# Reshaping a minibinder for an ArsR/SmtB regulator

The target, a *Pseudomonas* metalloregulator of the ArsR/SmtB transcription factor family: MHPLFECLALEGRARTLLLIAHEGELCVLELMHAMEMIQPQVSRHLAQMVRCGLLTSKRKATWMHYRLNPDTPAWIQDVIQKTLHANLEWLNPSLSRLADMKNRPPRTSTPS

The starting binder, 83 residues long: MNSDDEMNREELKVLMALLANFFKRYAAKKSSKKSSKKTKKVKESLKDIADILEKHLKENPGNEEAKELLKVVKEMLKVLDEN

Predicted structure:
Amino acid sequence: MHPLFECLALEGRARTLLLIAHEGELCVLELMHAMEMIQPQVSRHLAQMVRCGLLTSKRKATWMHYRLNPDTPAWIQDVIQKTLHANLEWLNPSLSRLADMKNRPPRTSTPS
Amino acid sequence: MNSDDEMNREELKVLMALLANFFKRYAAKKSSKKSSKKTKKVKESLKDIADILEKHLKENPGNEEAKELLKVVKEMLKVLDEN
Repeated sequence: MHPLFECLALEGRARTLLLIAHEGELCVLELMHAMEMIQPQVSRHLAQMVRCGLLTSKRKATWMHYRLNPDTPAWIQDVIQKTLHANLEWLNPSLSRLADMKNRPPRTSTPS
Repeated sequence: MNSDDEMNREELKVLMALLANFFKRYAAKKSSKKSSKKTKKVKESLKDIADILEKHLKENPGNEEAKELLKVVKEMLKVLDEN
């Protein structure tokens, strides 16, 4: 058993969830860039949160895009938002990398 | 007689892990003077989260996962109040 791996997984999952909550929608490529993580690590966090019902996914072109699950009860969504606002300084490095990111894939809600 | 409890269980486990991870980080950095301003903002948000959970528990008093989450939040608030 490796408690360090569980702590790192929880922190990565928390960062992934809060980044998506902040941005509204993110894809794997954007999360890799924002968190400086390789795709298998990011995909594992996303899969866990889709499985538990916190996220939904939607394909657009090459990439899967993830959003907070709108069917999650409103009080859970409120808890997520309050947690996000308490941790914005912790997220700022990731948010800055994301804002500077070149070639971000378009949102699933963007008409063509 | 289930209302929301079955759908909430796994979501609440993930939220508990999230808040426990933040609690461990703040407890480990308790001696940092710079954290007092962050501590105030985190404390305000934790109070808001506690209020949300208390309102939910009034409607769903049998939600054991929400009760456990509320206990974690209140423990965090106690630790932050001592700083």

The site is largely helical. Binder helix 1 runs from target C52 and L54, across hydrophobic target I76 and I80, to target N87 and W90. Helix 2 lies against target W75, V79 and K82.

All structures and binding changes here are computational predictions, not observations. Each candidate mutates the incumbent, the best design so far. Residues belong to the binder unless marked as the target's.

## K37R

Problem: Is K37R an upgrade over the starting design?

Solution: No, it is predicted to be a sideways move. This helix 2 position keeps its positive charge, and neither side chain holds a target contact. The starting design stays.

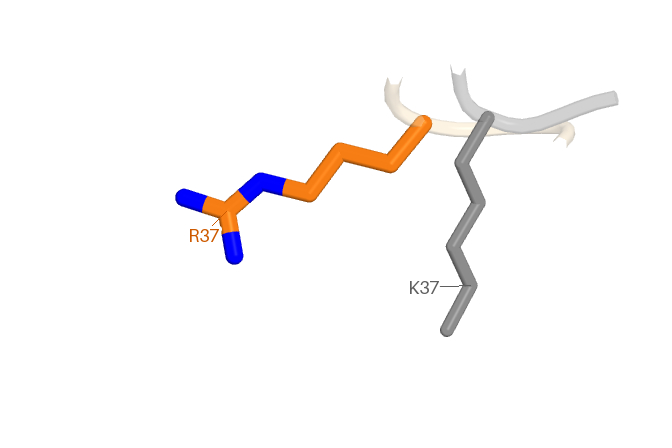
K37R, with the old side chain gray and the new orange; target residues, blue elsewhere, are too distant to appear. Dashes in these pictures mark polar contacts in a single prediction; the text goes by what most predictions agree on, which may be fewer bonds.

## L15I, L18M, R25E, V42L

Problem: What is the likely effect of L15I, L18M, R25E and V42L?

Solution: Likely a loss in predicted binding. In the incumbent, L15 rests on target I76 and I80, L18 on target A14 and T83, and R25 on target W90; V42 has no lasting partner. Reshaping two leucines and reversing a charge may unsettle helix 1, but the candidate cannot be placed reliably.

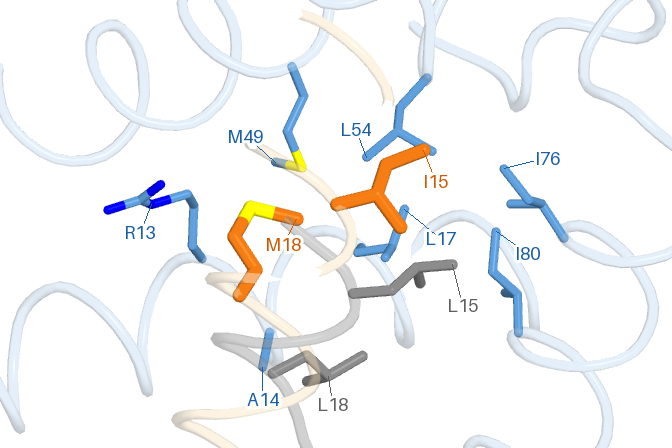
L18M and L15I near target A14, L54, I76 and I80.

## R25W, Y26F

Problem: Do R25W and Y26F favour binding or disfavour it?

Solution: They disfavour it, by prediction. R25 lies on target W90, while Y26 has no regular contact. A rigid indole may substitute poorly for flexible arginine, though the new binding geometry is uncertain and neither mutation is isolated.

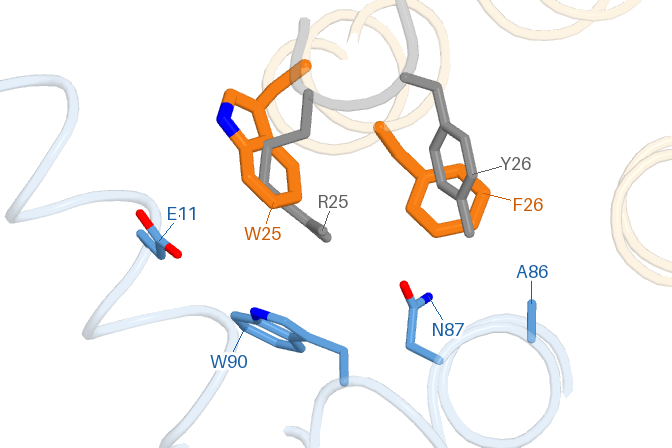
R25W and Y26F overlaid on the earlier pose, near target N87 and W90.

## F22L

Problem: Is F22L an upgrade over the incumbent?

Solution: Yes, a predicted upgrade. On helix 1, F22 meets target N87, whereas L22 meets both target A86 and N87. The smaller, branched side chain probably sits more snugly on this target helix. F22L is carried forward.

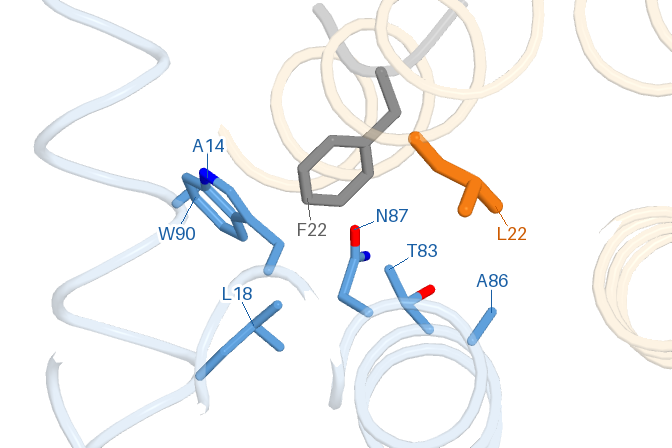
F22L beside target A86, N87 and W90.

## K37R, V72F

Problem: What should K37R and V72F do together?

Solution: The model expects a gain in binding, and both are kept. Neither position holds a target contact before or after, so the contacts leave this unexplained. Since K37R alone changes little, V72F on helix 3 is the likelier contributor.

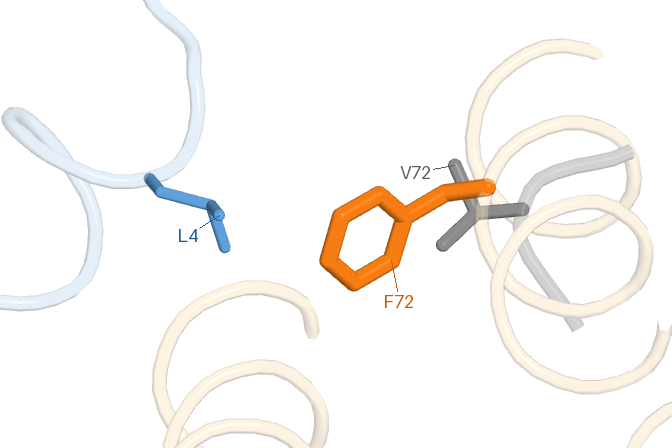
V72F near target L4.

## H56F, E65Q

Problem: Do H56F and E65Q help binding or hinder it?

Solution: They are predicted to hinder it. On helix 2, F56 still leans on target W75 but cannot make histidine's hydrogen bond, a plausible cost. Position 65 has no steady partner either way. Elsewhere, M7 gains target I76 and V14 gains target M49, while L22 loses target N87.

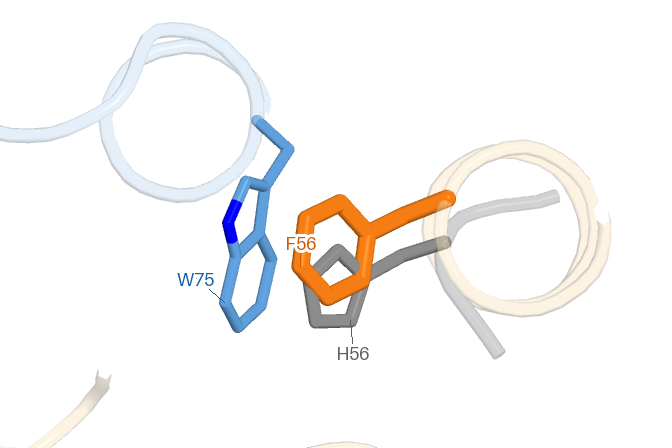
H56F beside target W75.

## S45F

Problem: Does S45F improve on the incumbent?

Solution: No, it is a large predicted downgrade. S45, on helix 2, only grazes target K82 and A86; phenylalanine presses on both and on target T83. M7 gains target I76, but K38 loses target E89. The ring may be too bulky here, shifting the helix despite the added contact.

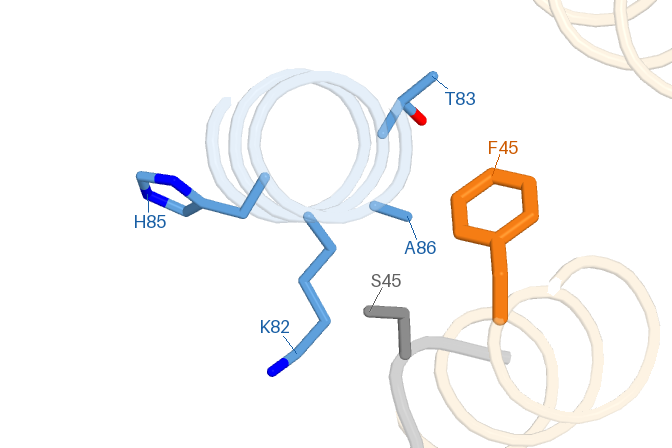
S45F against target K82, T83 and A86.

## M7A, V14I, S45L, E65Q

Problem: What is the likely effect of M7A, V14I, S45L and E65Q?

Solution: Likely a gain in modelled binding. I14 keeps valine's contacts with target R13 and L54 and adds target M49. L45 settles onto target K82 and A86, which serine only brushes, and Q65 brings helix 3 against target W75. Position 7 gives up target W75 and skims target R51 and C52.

Elsewhere, L18 reaches target I80, I52 target K82, and A66 target W75. Modestly larger aliphatic side chains may fill gaps, but no single mutation can take the credit. All four are carried forward.

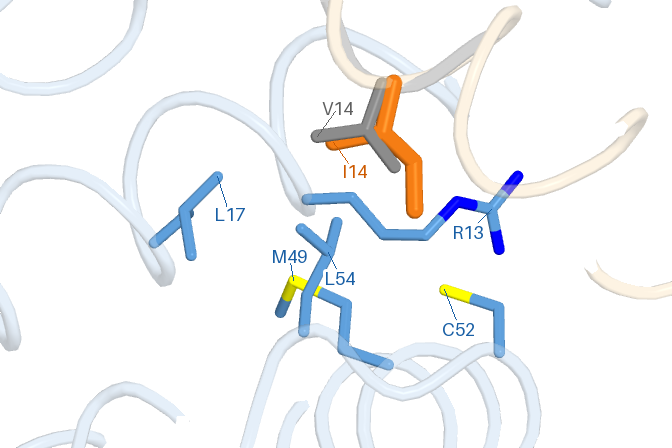
V14I among target R13, M49 and L54.

## L15M, L53Y

Problem: Do L15M and L53Y favour binding or disfavour it?

Solution: They strongly disfavour it in the model. Both leucines touch target W75, and L15 also meets target I76. A longer chain and a bulky phenol may crowd this patch, although no dependable bound structure emerges to show it.

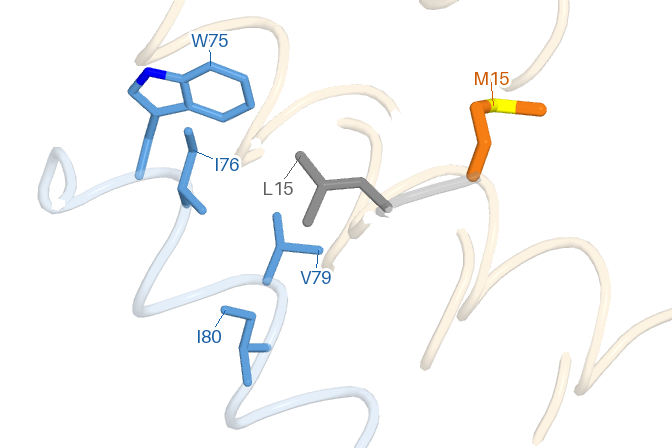
L15M overlaid on the earlier pose, by target W75, I76, V79 and I80.

## R25G

Problem: Is R25G an upgrade?

Solution: No, it is a steep computed downgrade. R25 hydrogen-bonds to target N87 and lies along target W90. Glycine does neither, and I49 also loses target K82. Glycine's flexibility may further weaken helix 1.

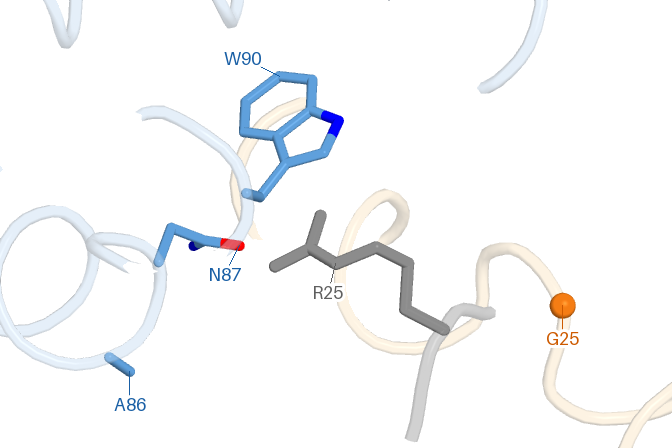
R25G near target A86, N87 and W90.

## E10R

Problem: What is E10R likely to do?

Solution: A large loss in binding is predicted. Both side chains touch target C52 from helix 1, but arginine brings positive charge near target R13 and R51, suggesting repulsion. L45 gains target T83, while L18 loses target I80 and I49 loses target K82.

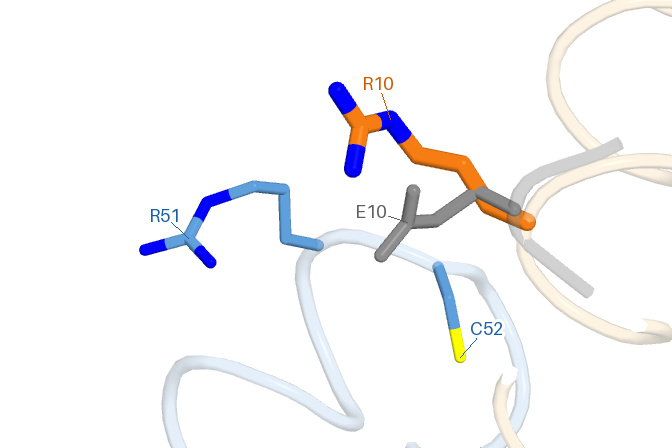
E10R near target R51 and C52, with the old binder overlaid on the new pose.

## E10V, L22R, D48V, I49L

Problem: Do E10V, L22R, D48V and I49L work for binding or against it?

Solution: Heavily against it, by prediction. In the incumbent, E10 touches target C52, L22 touches target A86, and D48 forms a salt bridge to target K82, which I49 also contacts. Removing two acids and charging a hydrophobic position could each hurt, but the candidate's placement is too uncertain to say more.

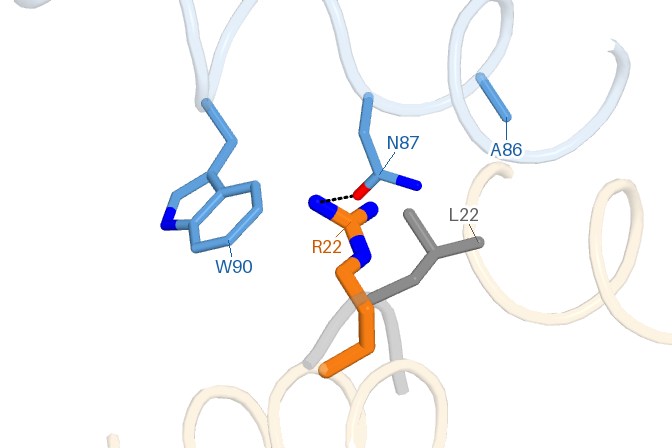
L22R near target A86, N87 and W90.

## I14D

Problem: Is I14D a step up from the incumbent?

Solution: No, it is a long step down in predicted binding. I14 nestles against target R13, M49 and L54, and the candidate has no trustworthy pose. Burying a short, charged side chain here probably costs more than any attraction to target R13 repays.

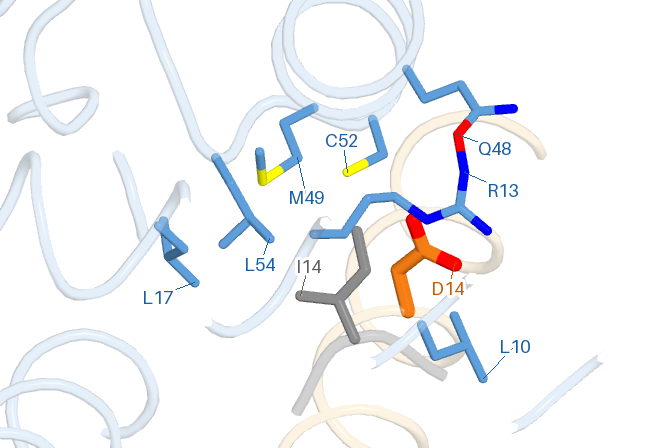
I14D overlaid on the earlier pose, among target R13, M49 and L54.

## K13W, L15E, L45M, Q65I

Problem: What is the likely effect of K13W, L15E, L45M and Q65I?

Solution: Likely a severe loss in computed binding. In the incumbent, K13 brushes target E6 and L10, L15 meets target W75 and I76, L45 meets target K82 and A86, and Q65 meets target W75. The new contacts are unresolved. Charge at hydrophobic position 15 is a natural suspect, though it is not tested alone.

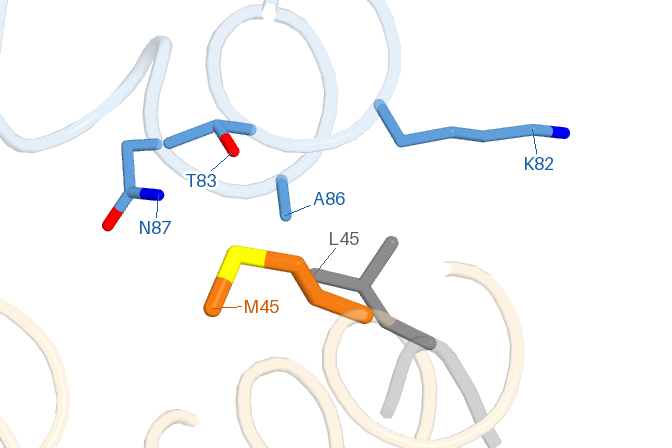
L45M near target K82, T83 and A86.

## E11Q

Problem: Does E11Q favour binding or disfavour it?

Solution: It favours it, the model predicts. On helix 1, E11 touches target C52, L54 and I76. Q11 keeps the first two and hydrogen-bonds to the backbone of target C52, while L19 gains target T83. A neutral amide can donate a hydrogen bond and probably tolerates these nonpolar neighbours better. E11Q is carried forward.

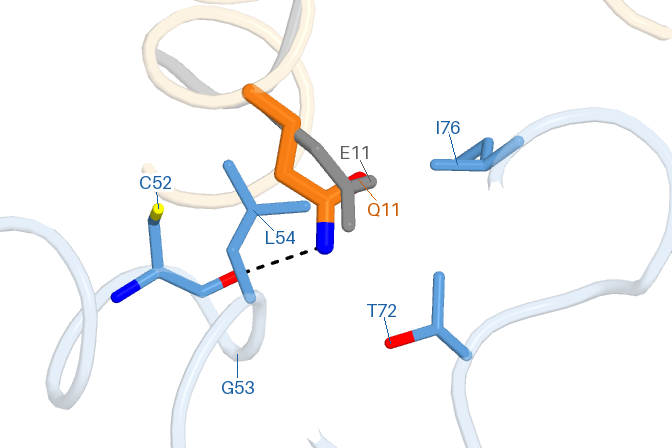
E11Q beside target C52, G53 and L54.

## K38I, G62D, N63H, F72Y

Problem: Do K38I, G62D, N63H and F72Y add up to an upgrade?

Solution: No, a predicted downgrade. I38 lacks lysine's salt bridge to target E89, and Y72 loses the contact F72 now makes with target L4. In the loop, H63 sits more fully on target W75, while position 62 stays unengaged.

Elsewhere, R25 hydrogen-bonds to the backbone of target A86 and K29 pairs with target E89, but L19 loses target T83 and L69 loses target V79. The lost packing may outweigh the gains.

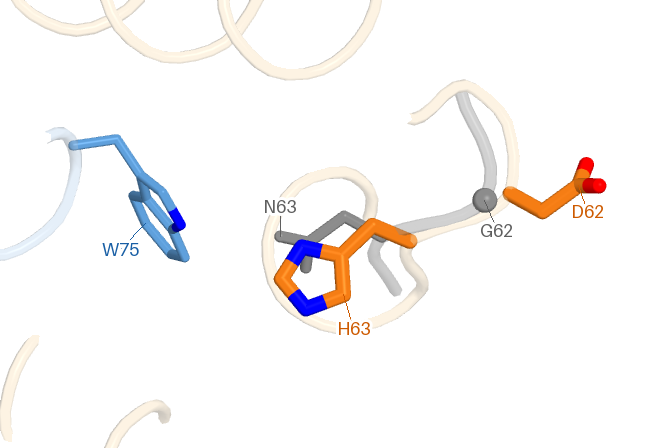
N63H and G62D near target W75.

## The resulting design

The best design carries M7A, E11Q, V14I, F22L, K37R, S45L, E65Q and V72F. Its predicted binding is far better than the starting design's, and its interface is modelled with confidence.

Its sequence: MNSDDEANREQLKILMALLANLFKRYAAKKSSKKSSRKTKKVKELLKDIADILEKHLKENPGNEQAKELLKFVKEMLKVLDEN

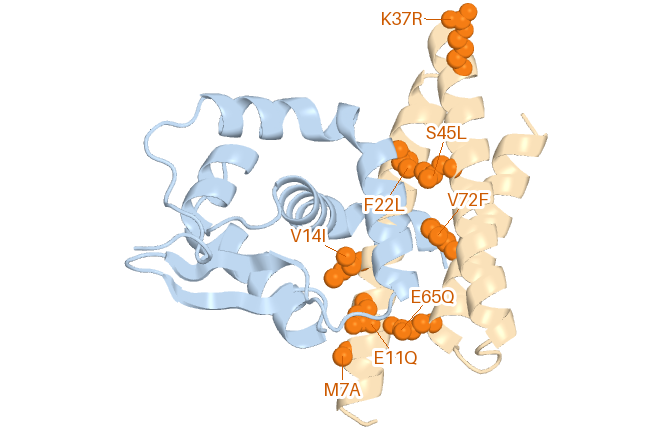
The final complex, with the target pale blue, the binder pale orange and mutated side chains as orange spheres.

## What this target wants

The predictions favour an aliphatic stripe on helix 1: I14 against target M49 and L54, L15 against target W75 and I76, L18 against target A14 and I80, and L22 against target A86. On helix 2, the best design has leucine at 45, while I52, L53 and H56 join helix 3's Q65 and A66 around target W75.

They also favour matched polar partners: acidic E10 and D48 for target R13 and K82, basic K38 for target E89, neutral Q11 for the backbone of target C52, hydrogen-bonding H56 for target W75, and the long R25 side chain for target W90.

The clearest things to avoid, judging by single-mutation predictions, are arginine at 10, aspartate at 14, glycine at 25 and phenylalanine at 45. Replacing L15 also looks risky, though that evidence comes only from combined mutations.